The target is a DUF982 domain-containing protein from Alphaproteobacteria, and the sequence used here may represent one domain of it. Its binding site is a mostly helical surface with an adjoining loop, where hydrophobic side chains lie among arginines and neutral polar groups. The binder is a 64-residue miniprotein with three helices.

Target sequence: MQKNHFEVPVTVKTGNEGDSKVLSSPREASDYLLNGWQGKRSAKHRAALQACHDAVSSGKPAMTARRAFVAAAREADLLVSDKVPG

Starting binder sequence: LEELRRAARRLRRVRREGRDSFSASMSVIAAYLRFMRRRERAGLPGSPEGRAAISVLDELNREA

Co-folded model of the target and the binder:
């Protein structure tokens, strides 16, 4: 089985104005939440970290991780797109 | 807190060595979540230790 991947990628803001990054998996989302996060480290941020960590380490559903991540990114105003372009 | 700082030192070391840092990143995440869960259960959400944990993550973020 392919490592857990998001069926639909999530695009988030990076450190520079206008720059964005496409995240296609809980692994990439975990990296962003830890190393690229620009928002408040809120309860939703921790929930996203937890869900993405579980997807990576325990094989939990990537969909659950995606939902938690999107919720956190939206709260922090870091979400660019949670849909496939086109 | 000391578990989190130790995990962060490992992540920084792995980054300097140019090795794949994913495993070390997972350890940082696990330590952070474990620490914050304990604090929330103890009713200490605004303590200096909670702020220190957030600062560790902020520093790692800036260094990435």
């Amino acid at each position: 089985m392919q490592k857990n991947h998001f069926e639909v990628p999530v695009t988030v803001k990076t450190g520079n104005e206008g720059d964005s990054k496409v995240l296609s998996s809980p692994r990439e989302a975990s990296d962003y939440l830890l190393n690229g996060w620009q928002g408040k480290r809120s309860a939703k941020h921790r929930a996203a970290l937890q869900a993405c960590h579980d997807a990576v380490s325990s094989g939990k559903p990537a969909m659950t991780a995606r939902r938690a991540f999107v919720a956190a990114a939206r709260e922090a105003d870091l979400l660019v797109s949670d849909k496939v372009p086109g | 807190l000391e578990e989190l700082r130790r995990a962060a030192r490992r992540l920084r070391r792995v980054r300097r060595e140019g090795r794949d840092s994913f495993s070390a990143s997972m350890s940082v995440i696990a330590a952070y979540l474990r620490f914050m869960r304990r604090r929330e259960r103890a009713g200490l959400p605004g303590s200096p230790e909670g702020r220190a944990a957030i600062s560790v993550l902020d520093e790692l973020n800036r260094e990435a």

All structures and outcomes here are predictions, with no affinity measurements behind them.

In the starting design, helix 2 of the binder lays Phe22, Met26, Val28, Ile29, Tyr32, Leu33 and Met36 across a target surface that includes Leu34, Arg46, Leu49, His53 and Val56. On either side of this strip, binder Asp20 and Glu40 form salt bridges with target Arg27 and Arg46, respectively. Helix 3 brings Leu57 and Asp58 to target Arg41, and Asn61 to the target's stretch from Asn35 to Trp37. Binder Arg15 and Ala64 also meet target Asn35. Each round makes one or more swaps in the parent, the best design so far, and is judged against it.

## Round 1: position 54

Swapping binder Ile54 to Met makes no appreciable difference to the calculation. Isoleucine, on helix 3, only grazes target Arg41, whereas the longer methionine rests against it. The closer contact brings no evident gain, and the parent keeps Ile54.

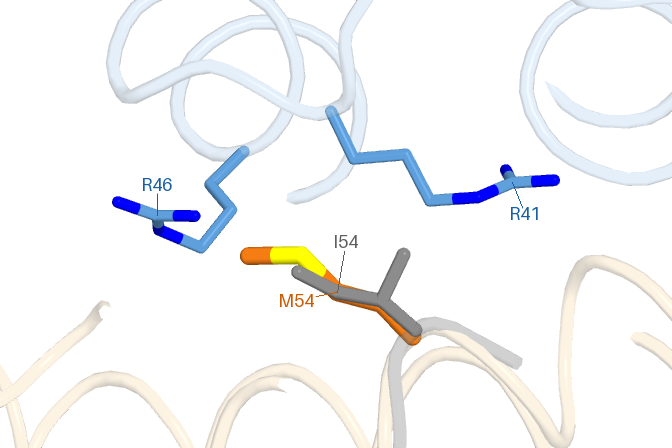
Binder Ile54 to Met is shown near target Arg41 and Arg46, with the old side chain in gray, the new one in orange and target residues in blue. Each close-up shows one of several predicted models, with close polar atoms joined by dashes; some don't hold up in repeat predictions, and the text doesn't count them.

## Round 2: position 61

Binder Asn61 to Gln is favored by the calculation. Asparagine, on helix 3, lies against target Asn35 and Gly36 and hydrogen bonds to the backbone of Gly36 and Trp37. Glutamine gives up the Gly36 bond but keeps the rest, adding packing against Trp37 and a hydrogen bond to target Arg41. Its extra methylene may let the amide fit this loop more comfortably. This design becomes the parent.

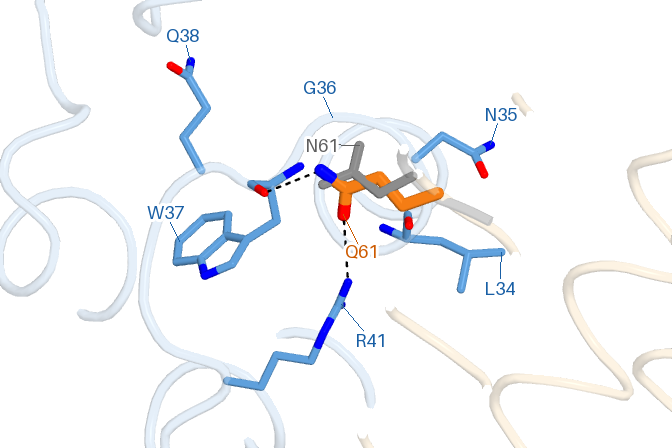
Binder Asn61 to Gln is shown with target Leu34 through Gln38 and Arg41.

## Round 3: position 61

Binder Gln61 to Ala is predicted to be tolerated, with about the same result as the parent. Alanine retains only the contact with target Asn35, while elsewhere binder Ala30 settles against target His53. Glutamine's hydrogen bonds therefore appear dispensable, which cautions against crediting them alone for the previous gain. Gln61 stays.

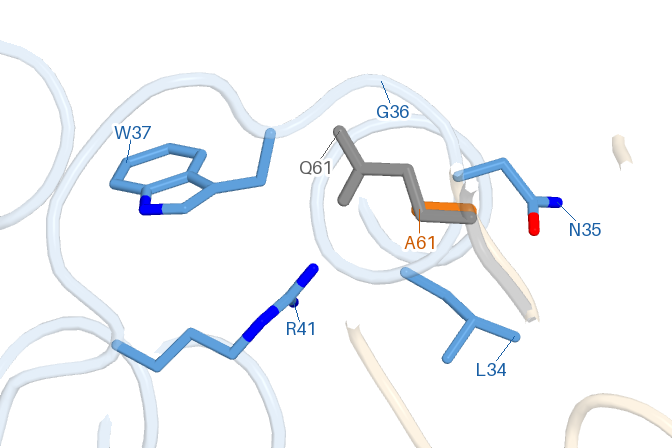
Binder Gln61 to Ala is shown with target Leu34 through Trp37 and Arg41.

## Round 4: position 60

Changing binder Leu60 to Asn gives a design that is inferior by the score. Leucine, on helix 3, hardly reaches target Asn35. Asparagine hydrogen bonds to it, and binder Ile54 gains contact with target Arg41. These additions do not explain the loss, which may instead reflect asparagine's weaker tendency to form helices. Leu60 is retained.

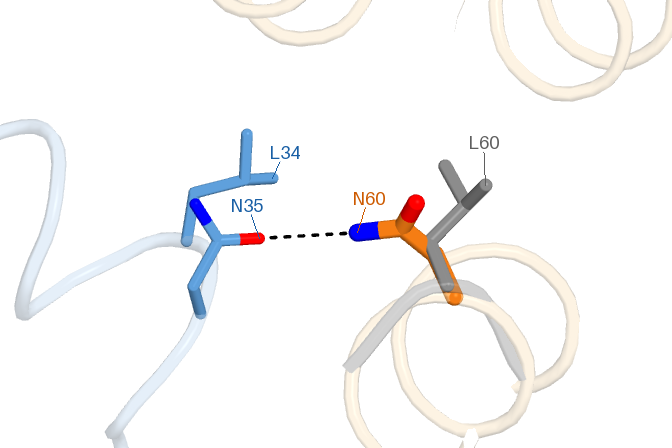
Binder Leu60 to Asn is shown beside target Leu34 and Asn35.

## Round 5: position 33

Binder Leu33 to Thr is roughly neutral by the score. From helix 2, leucine touches target Arg46, Leu49 and Gln50. Threonine loses Arg46 but stays against the others and hydrogen bonds to Gln50, while binder Ala30 meets target His53. The gains and losses plausibly balance, and the parent keeps Leu33.

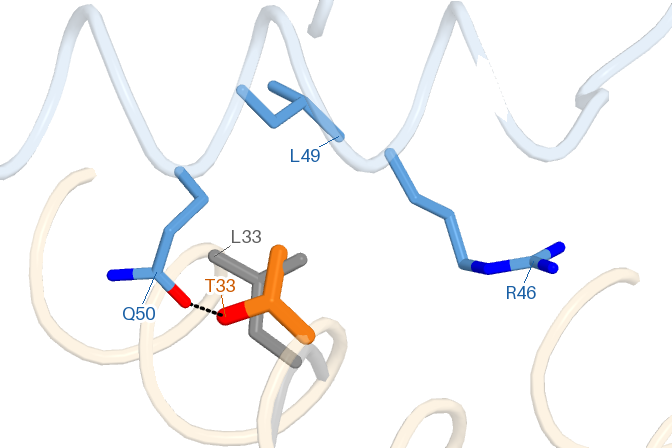
Binder Leu33 to Thr is shown with target Arg46, Leu49 and Gln50.

## Round 6: positions 32 and 61

Together, binder Tyr32 to Trp and Gln61 to Tyr are strongly disfavored by the calculation. On helix 2, tryptophan keeps the contact with target Arg46 but loses Leu49. Tyr61 still covers target Asn35 through Trp37, without glutamine's hydrogen bonds, and binder Ala64 loses its contact with Asn35. Either larger side chain could fit poorly, and their effects cannot be separated. Neither is kept.

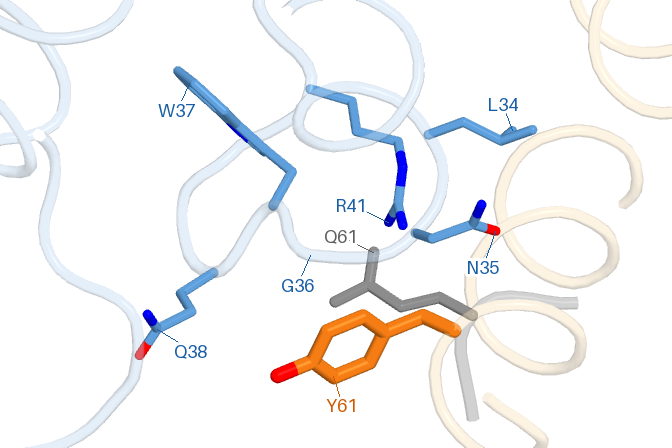
Binder Gln61 to Tyr is shown with target Leu34 through Gln38 and Arg41.

## Round 7: position 48

The calculation is essentially indifferent to binder Pro48 to Glu. Neither residue makes a lasting target contact from this position in helix 3. The salt bridge between binder Glu40 and target Arg46 disappears, suggesting that this pairing is not essential. The parent is unchanged.

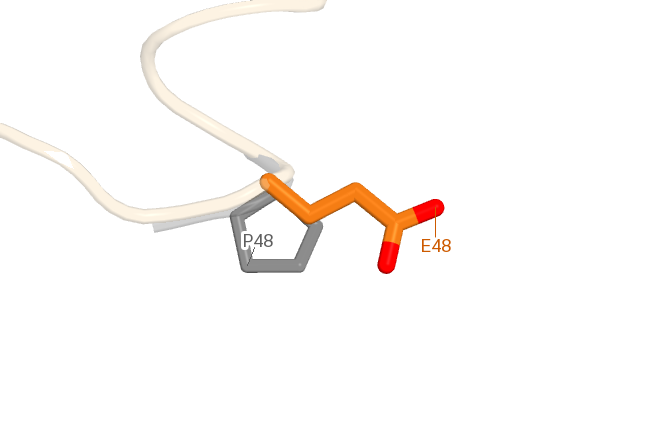
Binder Pro48 to Glu is shown with no target residue near enough to draw.

## Round 8: position 58

Binder Asp58 to Asn is predicted to be tolerated, without a clear gain. The salt bridge from helix 3 to target Arg41 becomes a hydrogen bond. A neutral polar partner apparently serves this arginine about as well as aspartate does. Asp58 remains in the parent.

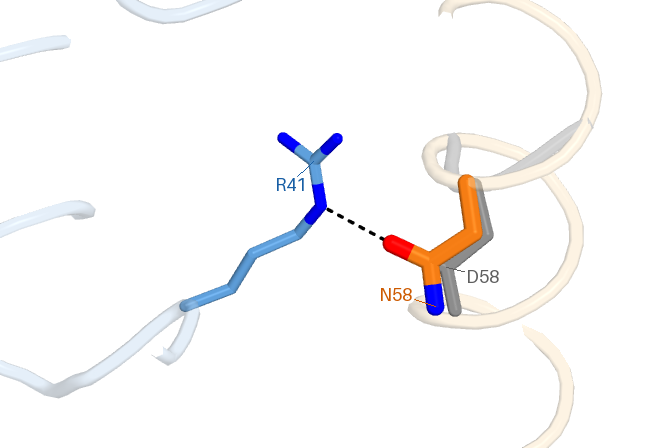
Binder Asp58 to Asn is shown beside target Arg41.

## Round 9: position 51

Swapping binder Arg51 to Asp leaves the design about level by the score. Neither side chain steadily engages the target from this part of helix 3. Although the site is rich in arginine, a negative charge placed outside the interface seems to offer little, and the swap is not carried forward.

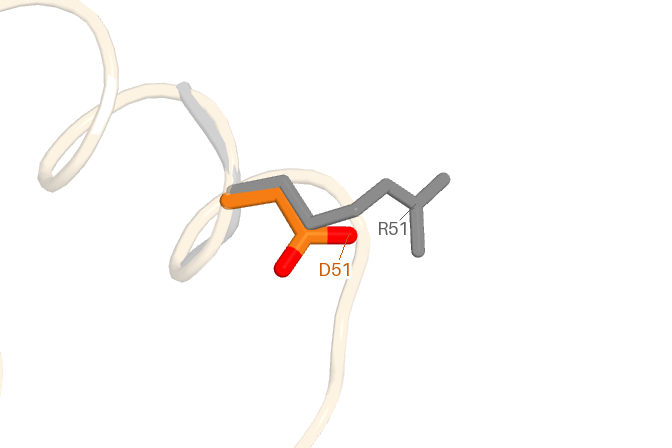
Binder Arg51 to Asp is shown with no target residue in drawing range.

## Round 10: position 57

Binder Leu57 to Gln is predicted to be damaging. Leucine, on helix 3, rests against target Arg41. Glutamine preserves that contact and adds hydrogen bonds to the arginine, including one involving backbone. A polar group must shed water to enter an interface, and the new bonds may not repay that cost. Leu57 stays.

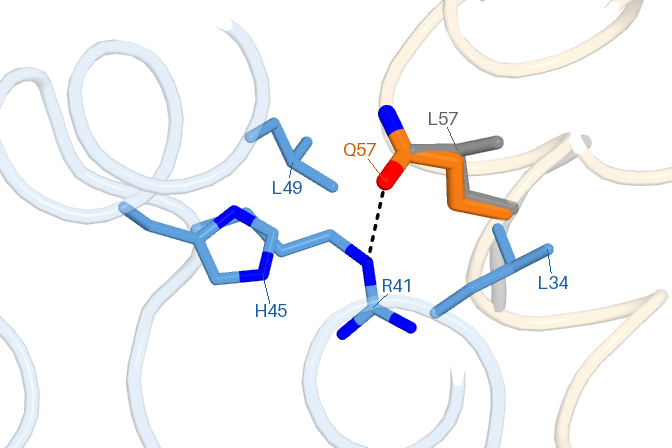
Binder Leu57 to Gln is shown among target Leu34, Arg41, His45 and Leu49.

## Round 11: position 33

With binder Leu33 to Arg, the design is far inferior by the score. Arginine touches and hydrogen bonds to target Gln50, but abandons leucine's contacts with Arg46 and Leu49. The tolerated threonine also lost Arg46, so the likelier causes are the missing Leu49 packing and a positive charge close to target Arg46. The swap is discarded.

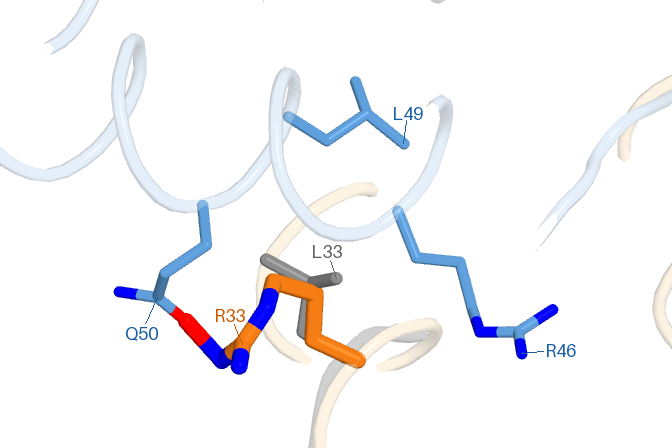
Binder Leu33 to Arg is shown with target Arg46, Leu49 and Gln50.

## Round 12: positions 33 and 36

The combination of binder Leu33 to Asp and Met36 to Asp is predicted to be severely damaging. In the parent, both helix 2 residues lie against target Arg46, and Leu33 also reaches Leu49 and Gln50. The variant cannot be placed reliably on the target, so its contacts are unknown. Short, charged aspartates probably strip away hydrophobic packing and may weaken the helix, although neither swap can be blamed individually. The parent stands.

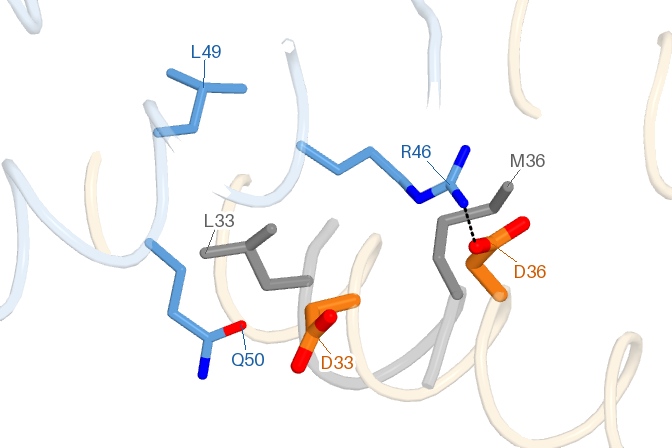
Binder Leu33 to Asp and Met36 to Asp are shown with target Arg46, Leu49 and Gln50.

## Round 13: position 57

Binder Leu57 to Tyr is heavily disfavored by the calculation. Where leucine contacts only target Arg41, tyrosine also reaches the target's Leu33, Leu34, His45 and Leu49, and hydrogen bonds to the backbone of target Leu33 and Leu34. Broader contact need not mean a better fit: the ring may crowd the site or bury its hydroxyl at a cost. The parent keeps leucine.

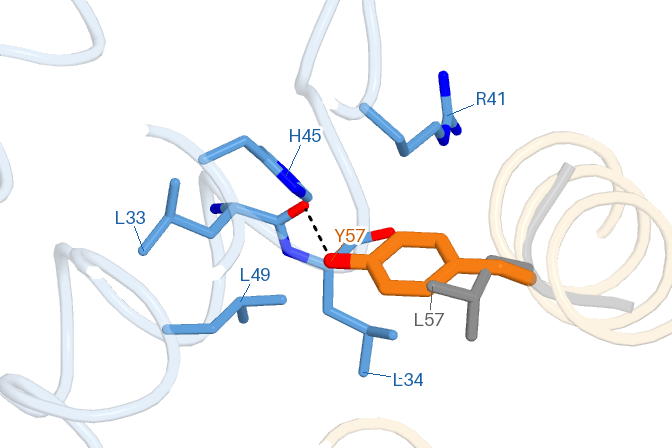
Binder Leu57 to Tyr is shown among target Leu33, Leu34, Arg41, His45 and Leu49.

## Round 14: position 57

Trimming binder Leu57 to Ala yields a design far inferior by the score. Alanine still touches target Arg41 and adds a backbone hydrogen bond with it, while binder Ala30 gains contact with target His53. The loss of nonpolar bulk is a plausible cause. Taken with glutamine and tyrosine, this suggests that the position needs a medium-sized hydrophobic side chain. Leu57 is retained.

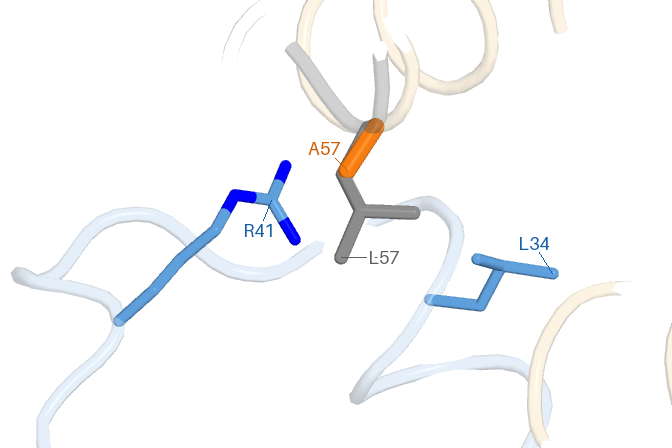
Binder Leu57 to Ala is shown with target Leu34 and Arg41.

## Round 15: position 39

Binder Arg39 to Met is superior by the score. Neither residue holds a steady contact with the target from this point on helix 2, so the contacts do not explain the gain. Removing a positive charge might ease repulsion within the arginine-rich binder or with the target's arginines. Met39 joins Gln61 in the new parent.

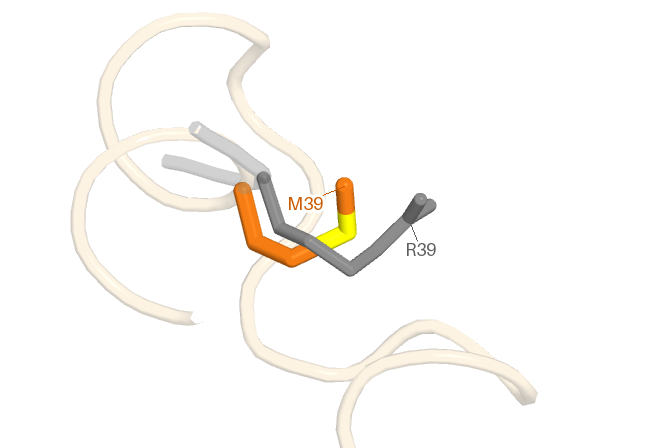
Binder Arg39 to Met is shown with no target residue close enough to appear.

## Round 16: position 61

Binder Gln61 to Pro is predicted to be highly damaging. Glutamine's packing and its hydrogen bonds to target Trp37 and Arg41 give way to a glancing contact with Asn35. Binder Ala64 also leaves Asn35, while binder Leu60 meets target Leu34. Because alanine was tolerated without those hydrogen bonds, the likely cause is distortion of helix 3 by proline, which lacks a backbone amide hydrogen. Gln61 stays.

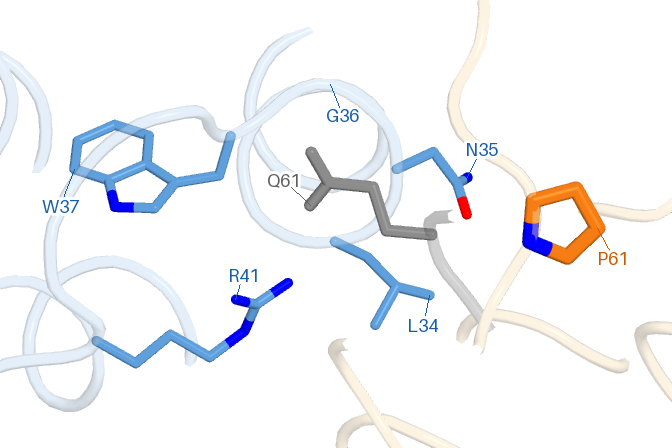
Binder Gln61 to Pro is shown with target Leu34 through Trp37 and Arg41.

## Round 17: positions 26 and 58

Pairing binder Met26 to Gln with Asp58 to Glu is predicted to be advantageous. On helix 2, methionine's packing against target His53 and Val56 is replaced by hydrogen bonds to Ser30 and His53, and binder Ile29 loses its contact with His53. On helix 3, glutamate maintains the salt bridge with target Arg41. The amide may suit its polar neighbors, or the longer acid may reach the arginine more easily, but neither swap is tested alone. Both are carried forward.

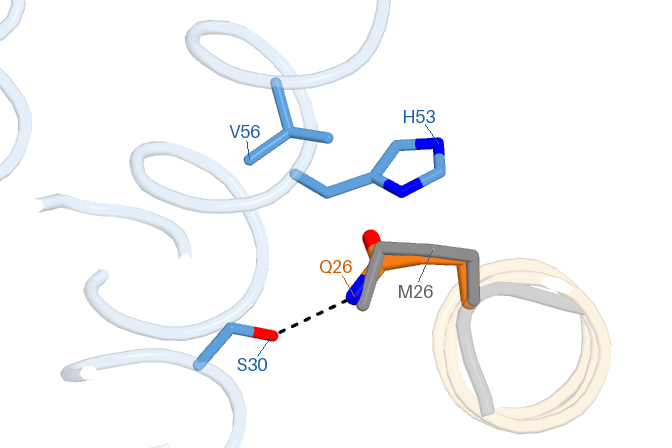
Binder Met26 to Gln is shown with target Ser30, His53 and Val56.

## The resulting design

The best design carries Met26 to Gln, Arg39 to Met, Asp58 to Glu and Asn61 to Gln. It is far superior to the starting binder by the score, and its interface is predicted with confidence.

Final binder sequence: LEELRRAARRLRRVRREGRDSFSASQSVIAAYLRFMRRMERAGLPGSPEGRAAISVLEELQREA

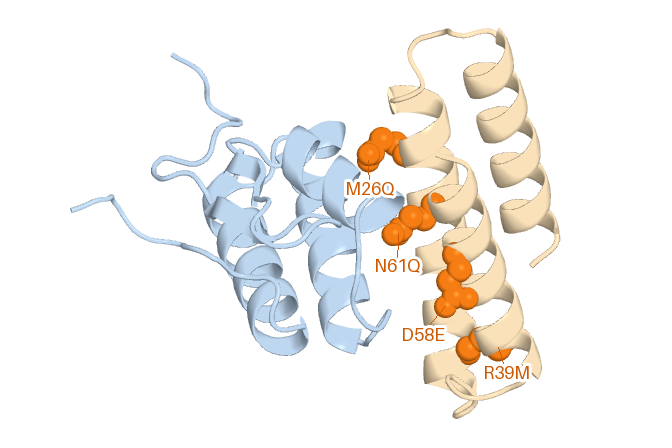
The final complex is shown with the target in pale blue, the binder in pale orange and the side chains that differ from the start as orange spheres.

The predictions favor a binder that presents a hydrophobic strip on helix 2. Phe22, Ile29, Tyr32, Leu33 and Met36 cover target Leu34, Leu49, Val56 and the nearby arginines, although only position 33 is varied alone. It accepts leucine or threonine, both of which preserve packing against target Leu49. On helix 3, the clearest preference is for leucine at position 57, against target Arg41.

Around these residues, the favored design places polar partners. Binder Gln26 meets target Ser30 and His53, and binder Glu58 pairs with target Arg41, with their benefit shown only in combination. At binder position 61, glutamine is preferred to asparagine beside the target loop, though alanine does about as well. Binder Asp20 and Glu40 pair with target Arg27 and Arg46, and binder Arg15 and Arg37 hydrogen bond to target Asn35 and Gln50. Outside the contact surface, methionine is preferred to arginine at binder position 39.

The predictions argue against arginine at binder position 33, aspartates together at 33 and 36, a small, polar or bulky aromatic residue at 57, asparagine at 60, proline at 61, and Trp32 combined with Tyr61. Overall, they favor preserving well-fitted nonpolar packing and sound helices over simply adding hydrogen bonds.